# Fitting a minibinder to an acidic surface of lactoylglutathione lyase

A surface rich in carboxylates is an awkward place to put a binder. Its charged groups are well solvated, and a partner that displaces their water has to repay the cost while also fitting the nonpolar side chains between them. That was the problem posed by this patch of helix, loop and strand on lactoylglutathione lyase from Bacteroidota.

Target sequence: MNIKLQSITPNLMVENIDETIAYYEDVFGFTLLRTVPDKGDLDWAMMKRNEVILMFQTKRSLASEIPALQSRKPGSGTTLYIKMKGVQKLFEEIESKTEIVAELEHTFYDTKEFSVMDLNGYVITFAEDMEE

Starting minibinder, 67 residues: SPMEELEGKELESVLYMPNARPPMVRVFYREIGSDGRLKFILFRFESREEAERFVEEVEREIERQRQ

The two are predicted to dock like this:
Amino acid sequence: MNIKLQSITPNLMVENIDETIAYYEDVFGFTLLRTVPDKGDLDWAMMKRNEVILMFQTKRSLASEIPALQSRKPGSGTTLYIKMKGVQKLFEEIESKTEIVAELEHTFYDTKEFSVMDLNGYVITFAEDMEE
Amino acid sequence: SPMEELEGKELESVLYMPNARPPMVRVFYREIGSDGRLKFILFRFESREEAERFVEEVEREIERQRQ
Repeated sequence: MNIKLQSITPNLMVENIDETIAYYEDVFGFTLLRTVPDKGDLDWAMMKRNEVILMFQTKRSLASEIPALQSRKPGSGTTLYIKMKGVQKLFEEIESKTEIVAELEHTFYDTKEFSVMDLNGYVITFAEDMEE
Repeated sequence: SPMEELEGKELESVLYMPNARPPMVRVFYREIGSDGRLKFILFRFESREEAERFVEEVEREIERQRQ
């Protein structure tokens, strides 16, 4: 039996989790799946769009679990690269709702992609392979 | 007016996006008597100066509501 990794799910540090949920629903079309606690002051949330899953956790909660993160800021040190179909349509739907930090372009390695910055400072690149 | 769209809303916070095109401001709020889920309105401005004046107005209203 070989070791097999099956998936990766980013857990992103956020300032305000309620605002993050609302933003990801409106801008990126994610659906809220789960929170901890179930209601009240949330520490953590899981959101999904199609096969892409993201988790968000308040700095307070995350740093209490992993003290080494106390000095870190949301939005720094990591970017996300999301492969998808329909990148042109997504760009047209969201460019008026968010901060575009790289315009939609066709790259030399044959993708069509653009990048945004979210409310927490995370840069997300949405990319579609153009090869058949 | 932008402030008129916020009347009757329990304002939570304001997110200013000065580098958006055009400059944008999201105002997060809760409706009185709602289930408490956070909502927002997105405002677009012709200039950063206009957006910044609006942000200041929203911040003052948030402070007023907390008193």

All structures and binding effects described here came from computation, not measurement. Each trial was built on, and compared with, the best design up to that point, called the parent.

## The binder's sheet and an adjoining loop

The first trial, F28R, lowered predicted affinity, with the starting design as the baseline. The substitution put a flexible cation in place of an aromatic ring on the binder's second strand. Neither the start nor the variant could be placed reliably on the target, so no particular contact accounted for the loss.

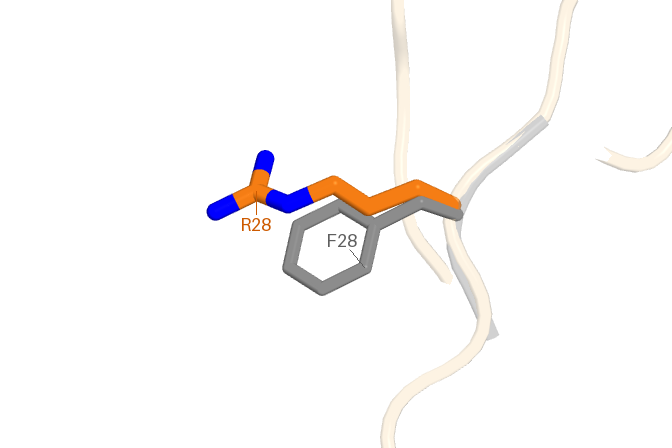
F28R, with the old binder laid onto the new pose, the old side chain gray and the new one orange; target residues, blue in close-ups, are too distant to appear here. In every panel, a dashed line is a polar contact in that particular model; a bond that most other predictions lack is treated as absent in the text.

Modelling of F28N gave impaired binding. A small neutral amide fared poorly too, which suggested that the trouble lay in losing the ring more than in adding a charge. The placement remained uncertain, however.

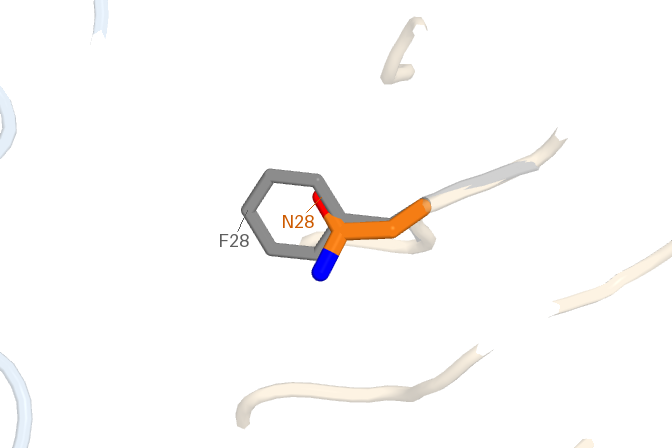
F28N, with the old binder superposed on the new pose and no target residue near enough to draw.

Carrying M17V/R21A/R44I, the binder was predicted to bind less well than the parent. This put β-branched hydrophobic residues on the first and third strands and removed arginines from a loop and the third strand. Losing positive charge might have been unhelpful against an acidic site, but there was no dependable geometry to check, and the substitutions could not be judged separately.

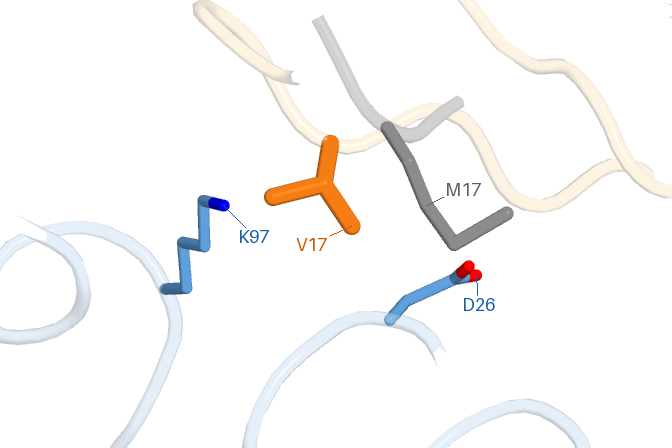
M17V, with the old binder laid onto the new pose and target Asp26 and Lys97 drawn.

The modelled complex of the N19R variant held together about as tightly as the parent's. From its loop, binder Arg19 made a backbone hydrogen bond to target Glu99. A main-chain contact makes no direct use of arginine's charge, which may be why it brought no clear advantage. The starting design remained the parent.

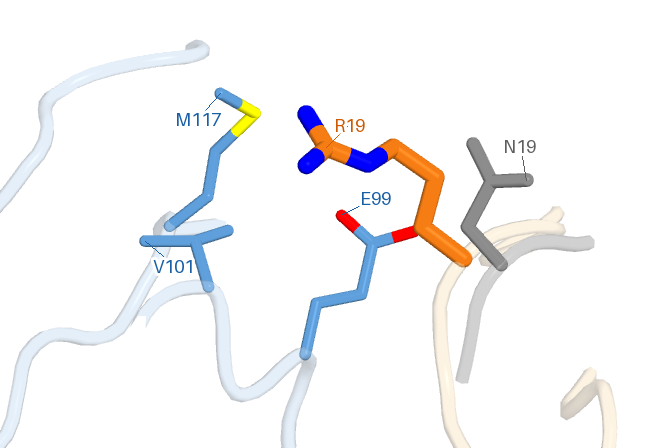
N19R beside target Glu99, Val101 and Met117.

Between the parent and the F28M variant, the better predicted binder was the parent. Methionine kept the position hydrophobic, yet the binder still found no settled orientation. With a cation, an amide and a flexible nonpolar chain all falling short, the likeliest reading was that position 28 preferred a flat, rigid ring, whether for the target or for the binder's own fold.

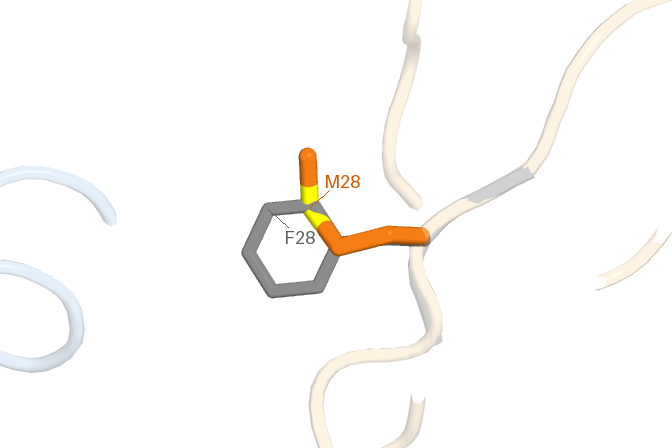
F28M, with the old binder overlaid on the new pose and no target residue within drawing range.

## The binder's strands and the target's helix

The L15R variant was a far stronger predicted binder than the parent. The binder now took up a defined position, with Arg15 on its first strand forming a salt bridge to Glu19 on a target helix. Leucine had nothing to offer a carboxylate, whereas a guanidinium group supplies both opposite charge and directional hydrogen bonds, and this pairing plausibly fixed the sheet against the helix. L15R was carried forward.

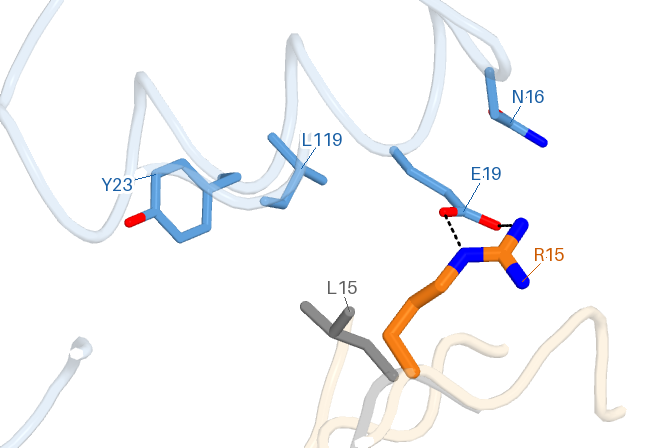
L15R among target Asn16, Glu19, Tyr23 and Leu119.

Against this new baseline, R15M sharply lowered computed affinity. The salt bridge to target Glu19 disappeared, and the defined binding mode went with it. Methionine has much of arginine's length and flexibility, so its failure, like leucine's, pointed to the charged end of the side chain as the important part.

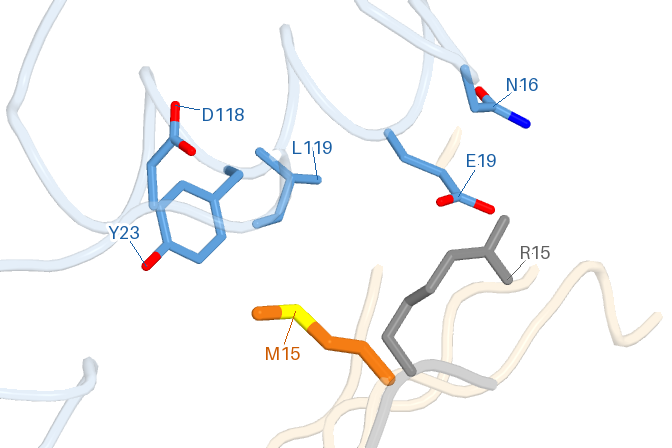
R15M with target Asn16, Glu19, Tyr23, Asp118 and Leu119.

The prediction for M17N/R26D/R44N was severely impaired binding. In the parent, binder Met17 only grazed target Glu99, but binder Arg26 lay against target Tyr23 and hydrogen-bonded to the backbone of target Lys97. Binder Arg44 rested on target Ser96 and bonded to its backbone. The variant could no longer be positioned with any certainty. Reversing the charge at binder position 26 was an obvious suspect on so acidic a surface, although this trial could not apportion the blame.

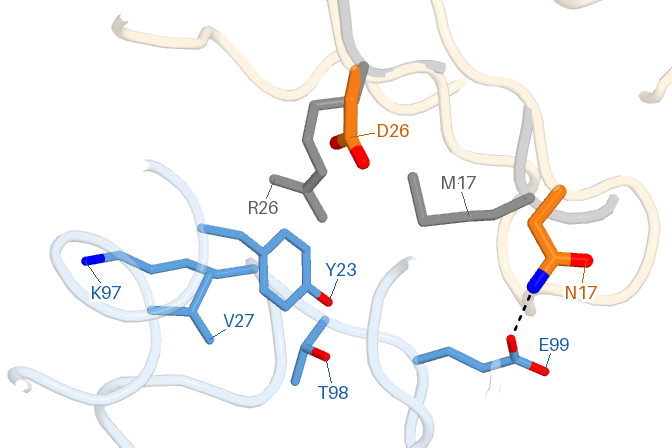
R26D and M17N with target Tyr23, Val27, Lys97, Thr98 and Glu99.

With S13Y, the binder fell far below the parent in predicted binding. Binder Ser13, beside Arg15 on the same face of the first strand, had hydrogen-bonded to target Glu19; with tyrosine there, no reliable complex emerged. Tyrosine also has a hydroxyl, but holds it much farther out on a bulky ring, which probably overshot the carboxylate and crowded the neighboring salt bridge.

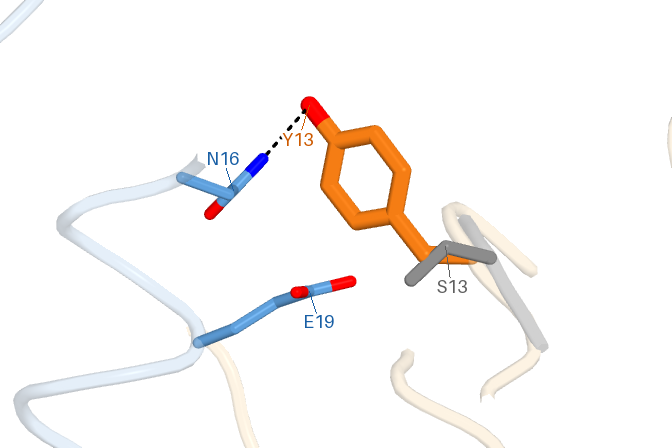
S13Y next to target Asn16 and Glu19.

## Around the target's Glu99 and Leu119 loops

The M17K variant formed a tighter predicted complex than the parent. Locally, little happened: binder Met17 had brushed target Glu99, and Lys17 made only glancing contact with target Leu119. The larger changes lay elsewhere. Binder Met24, Leu38 and Phe40 gained packing against target Glu99, Ala22 and Val27, respectively, while binder Arg44 stopped packing against target Ser96.

Lysine's own contact did not explain the improvement. A better overall charge match, together with a small reseating of the sheet, was a reasonable inference. M17K joined L15R in the parent.

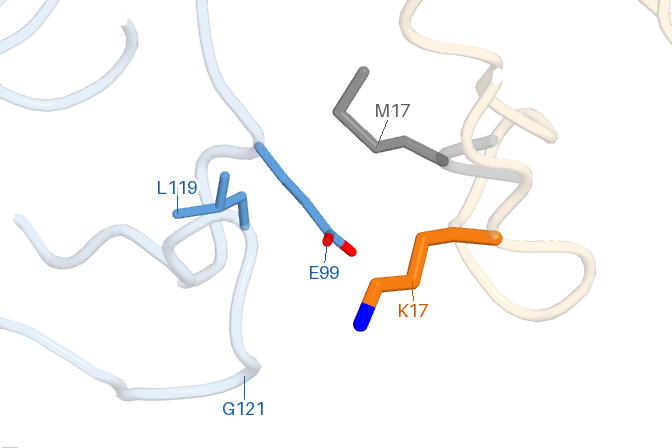
M17K near target Glu99, Leu119 and Gly121.

Of the parent and the A20H variant, the parent was computed to bind better. Ala20, in a binder loop, sat against target Glu99. Histidine kept that packing and added a hydrogen bond to the same residue, while binder Arg44 lost its bond to the backbone of target Glu95. This exchange did not clearly account for the decline. An exposed hydrogen bond often gains little over water, and fitting the larger ring may have cost more than it returned.

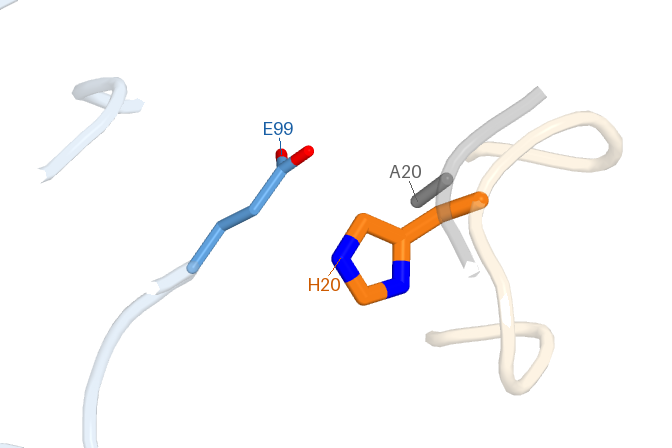
A20H against target Glu99.

The L42F variant was a weaker binder than the parent in the prediction. On the third strand, phenylalanine covered target Lys97 and Thr98, as leucine had. Binder Arg26 gained packing against target Leu119 but lost its hydrogen bond to the backbone of target Lys97, and binder Arg44 lost its bond to the backbone of target Ser96. The larger, stiffer side chain seemed to have shifted the sheet against this loop without finding any new partner of its own.

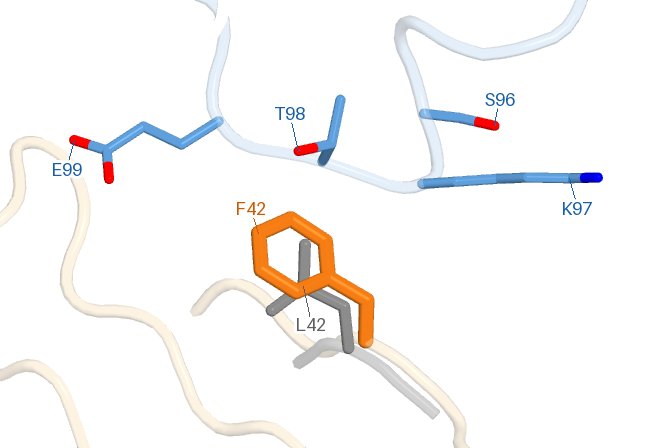
L42F with target Ser96, Lys97, Thr98 and Glu99.

Relative to the parent, K17R/R26Y/V55I raised predicted affinity. Where binder Lys17 had skimmed target Leu119, Arg17 formed a salt bridge with target Glu99 and lay against target Met117. Binder Tyr26 kept the packing that arginine had made with target Tyr23, gave up the backbone bond to target Lys97, and added contact with target Leu119. Binder Arg15 and Phe28 also closed onto that leucine. Position 55, in the binder's second helix, made no persistent target contact as either valine or isoleucine.

An aromatic ring suits the nonpolar surface offered by a tyrosine and a leucine, so better burial of target Leu119 was one plausible explanation, and the new salt bridge was another. This trial alone could not distinguish them. All three substitutions were carried forward.

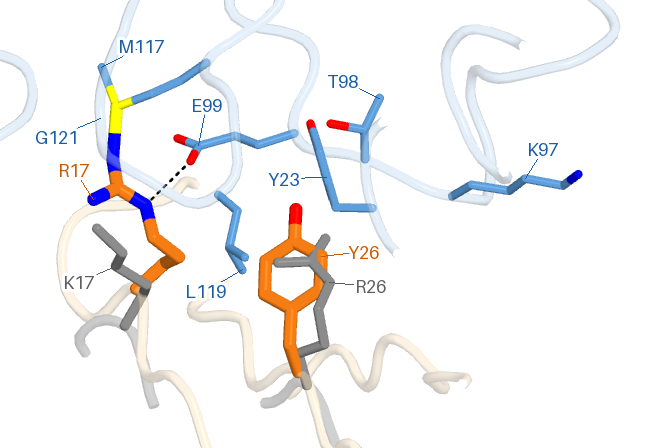
R26Y and K17R with target Tyr23, Lys97, Thr98, Glu99, Met117, Leu119 and Gly121.

## Polar contacts on the first and third strands

For S13N, modelling returned essentially unaltered binding. Asparagine preserved serine's hydrogen bond to target Glu19 and also packed against that residue. Binder Arg17 and Tyr26 gained bonds to the backbones of target Leu119 and Lys97, respectively, and binder Met24 moved from target Glu99 to Thr98. Meanwhile, binder Phe40 lost contact with target Val27, and binder Leu42 with target Thr98.

The gains and losses apparently balanced. Taken with the tyrosine result, this suggested that position 13 had room for a compact hydrogen-bond donor but not a large one. Ser13 was retained.

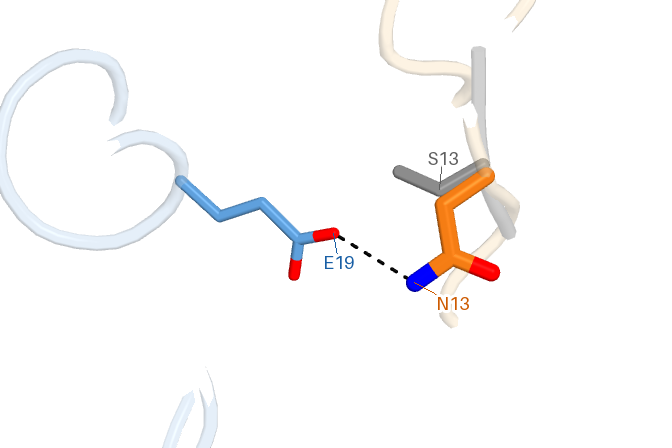
S13N beside target Glu19.

Carrying R17K, the binder was about unchanged from the parent in predicted binding. Lysine gave up the salt bridge to target Glu99 and the contact with target Met117, instead lying against target Leu119 and bonding to its backbone. Either cation therefore seemed adequate, and that salt bridge looked replaceable. The earlier gain from K17R/R26Y/V55I probably came from the other substitutions, more plausibly Tyr26 at the interface than Ile55, although the two were never separated. The parent kept Arg17.

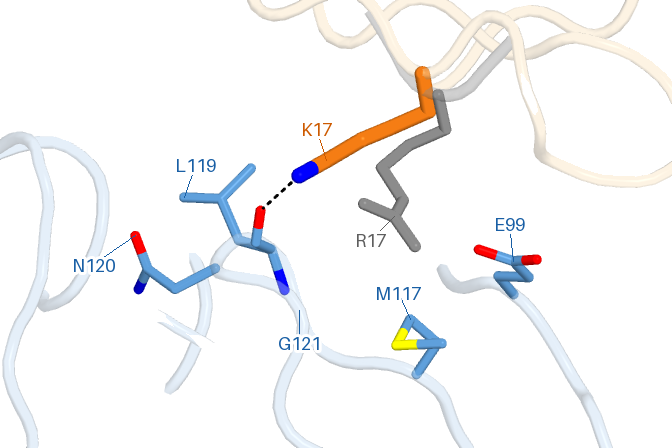
R17K with target Glu99, Met117, Leu119, Asn120 and Gly121.

The complex with the R44N variant was predicted to be about as tight as the parent's. Binder Arg44 had hydrogen-bonded to the backbone of target Glu95, Ser96 and Thr98, whereas the shorter asparagine scarcely reached target Ser96. Binder Met24 shifted from target Glu99 to Lys97 and Thr98, and binder Tyr26 gained a bond to the backbone of target Lys97. Binder Phe40 and Leu42 lost their respective contacts with target Val27 and Thr98.

Arginine's bonds may have barely repaid the cost of desolvating and ordering a long side chain, or the rearrangement may have compensated for their loss. The result also made R44N a less likely cause of the drop with M17N/R26D/R44N, though the parent had changed since. Arg44 stayed.

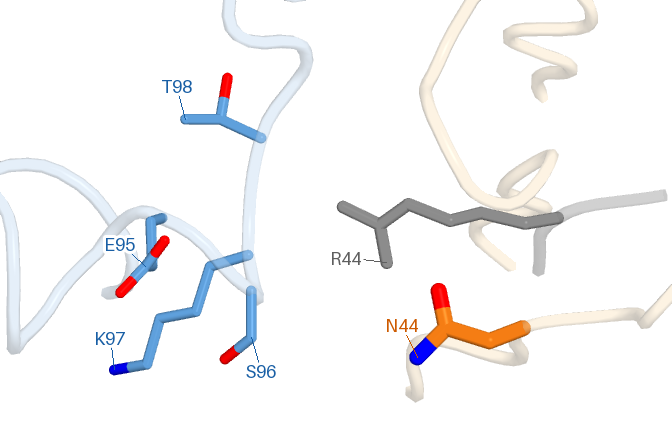
R44N along target Glu95, Ser96, Lys97 and Thr98.

## The interface as a whole

The best design overall was L15R/M17R/R26Y/V55I, which had a confidently modelled interface and was predicted to bind far better than the start.

Final sequence: SPMEELEGKELESVRYRPNARPPMVYVFYREIGSDGRLKFILFRFESREEAERFIEEVEREIERQRQ

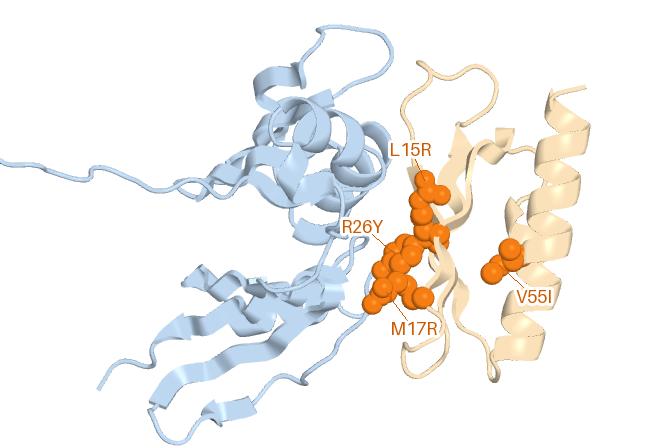
The final complex, with the target pale blue, the binder pale orange and the side chains that differ from the start as orange spheres.

The predictions favored a sheet with cations and small polar groups set around a nonpolar center. The clearest preference was at target Glu19, best served by arginine at binder position 15 and a compact donor, serine or asparagine, at 13. Binder position 17 favored a positive charge, with lysine and arginine about equal. Around target Tyr23 and Leu119, the preferred design presented aromatic rings, Tyr26 and Phe28, although the case for the former rested on a combined trial and the latter was varied only before the binder had a defined position.

Along the target loop ending at Glu99, the predictions preferred binder Ala20 and Leu42 to the larger rings tried there, while position 44 accepted asparagine. Binder Met24, Leu38 and Phe40 supplied further packing, and binder Arg37 paired with target Glu25, but none of these was varied. The changes to avoid, as computed, were a nonpolar residue at binder position 15, bulky rings at 13, 20 or 42, loss of the ring at 28 and, more tentatively, a carboxylate at 26 facing this already acidic surface.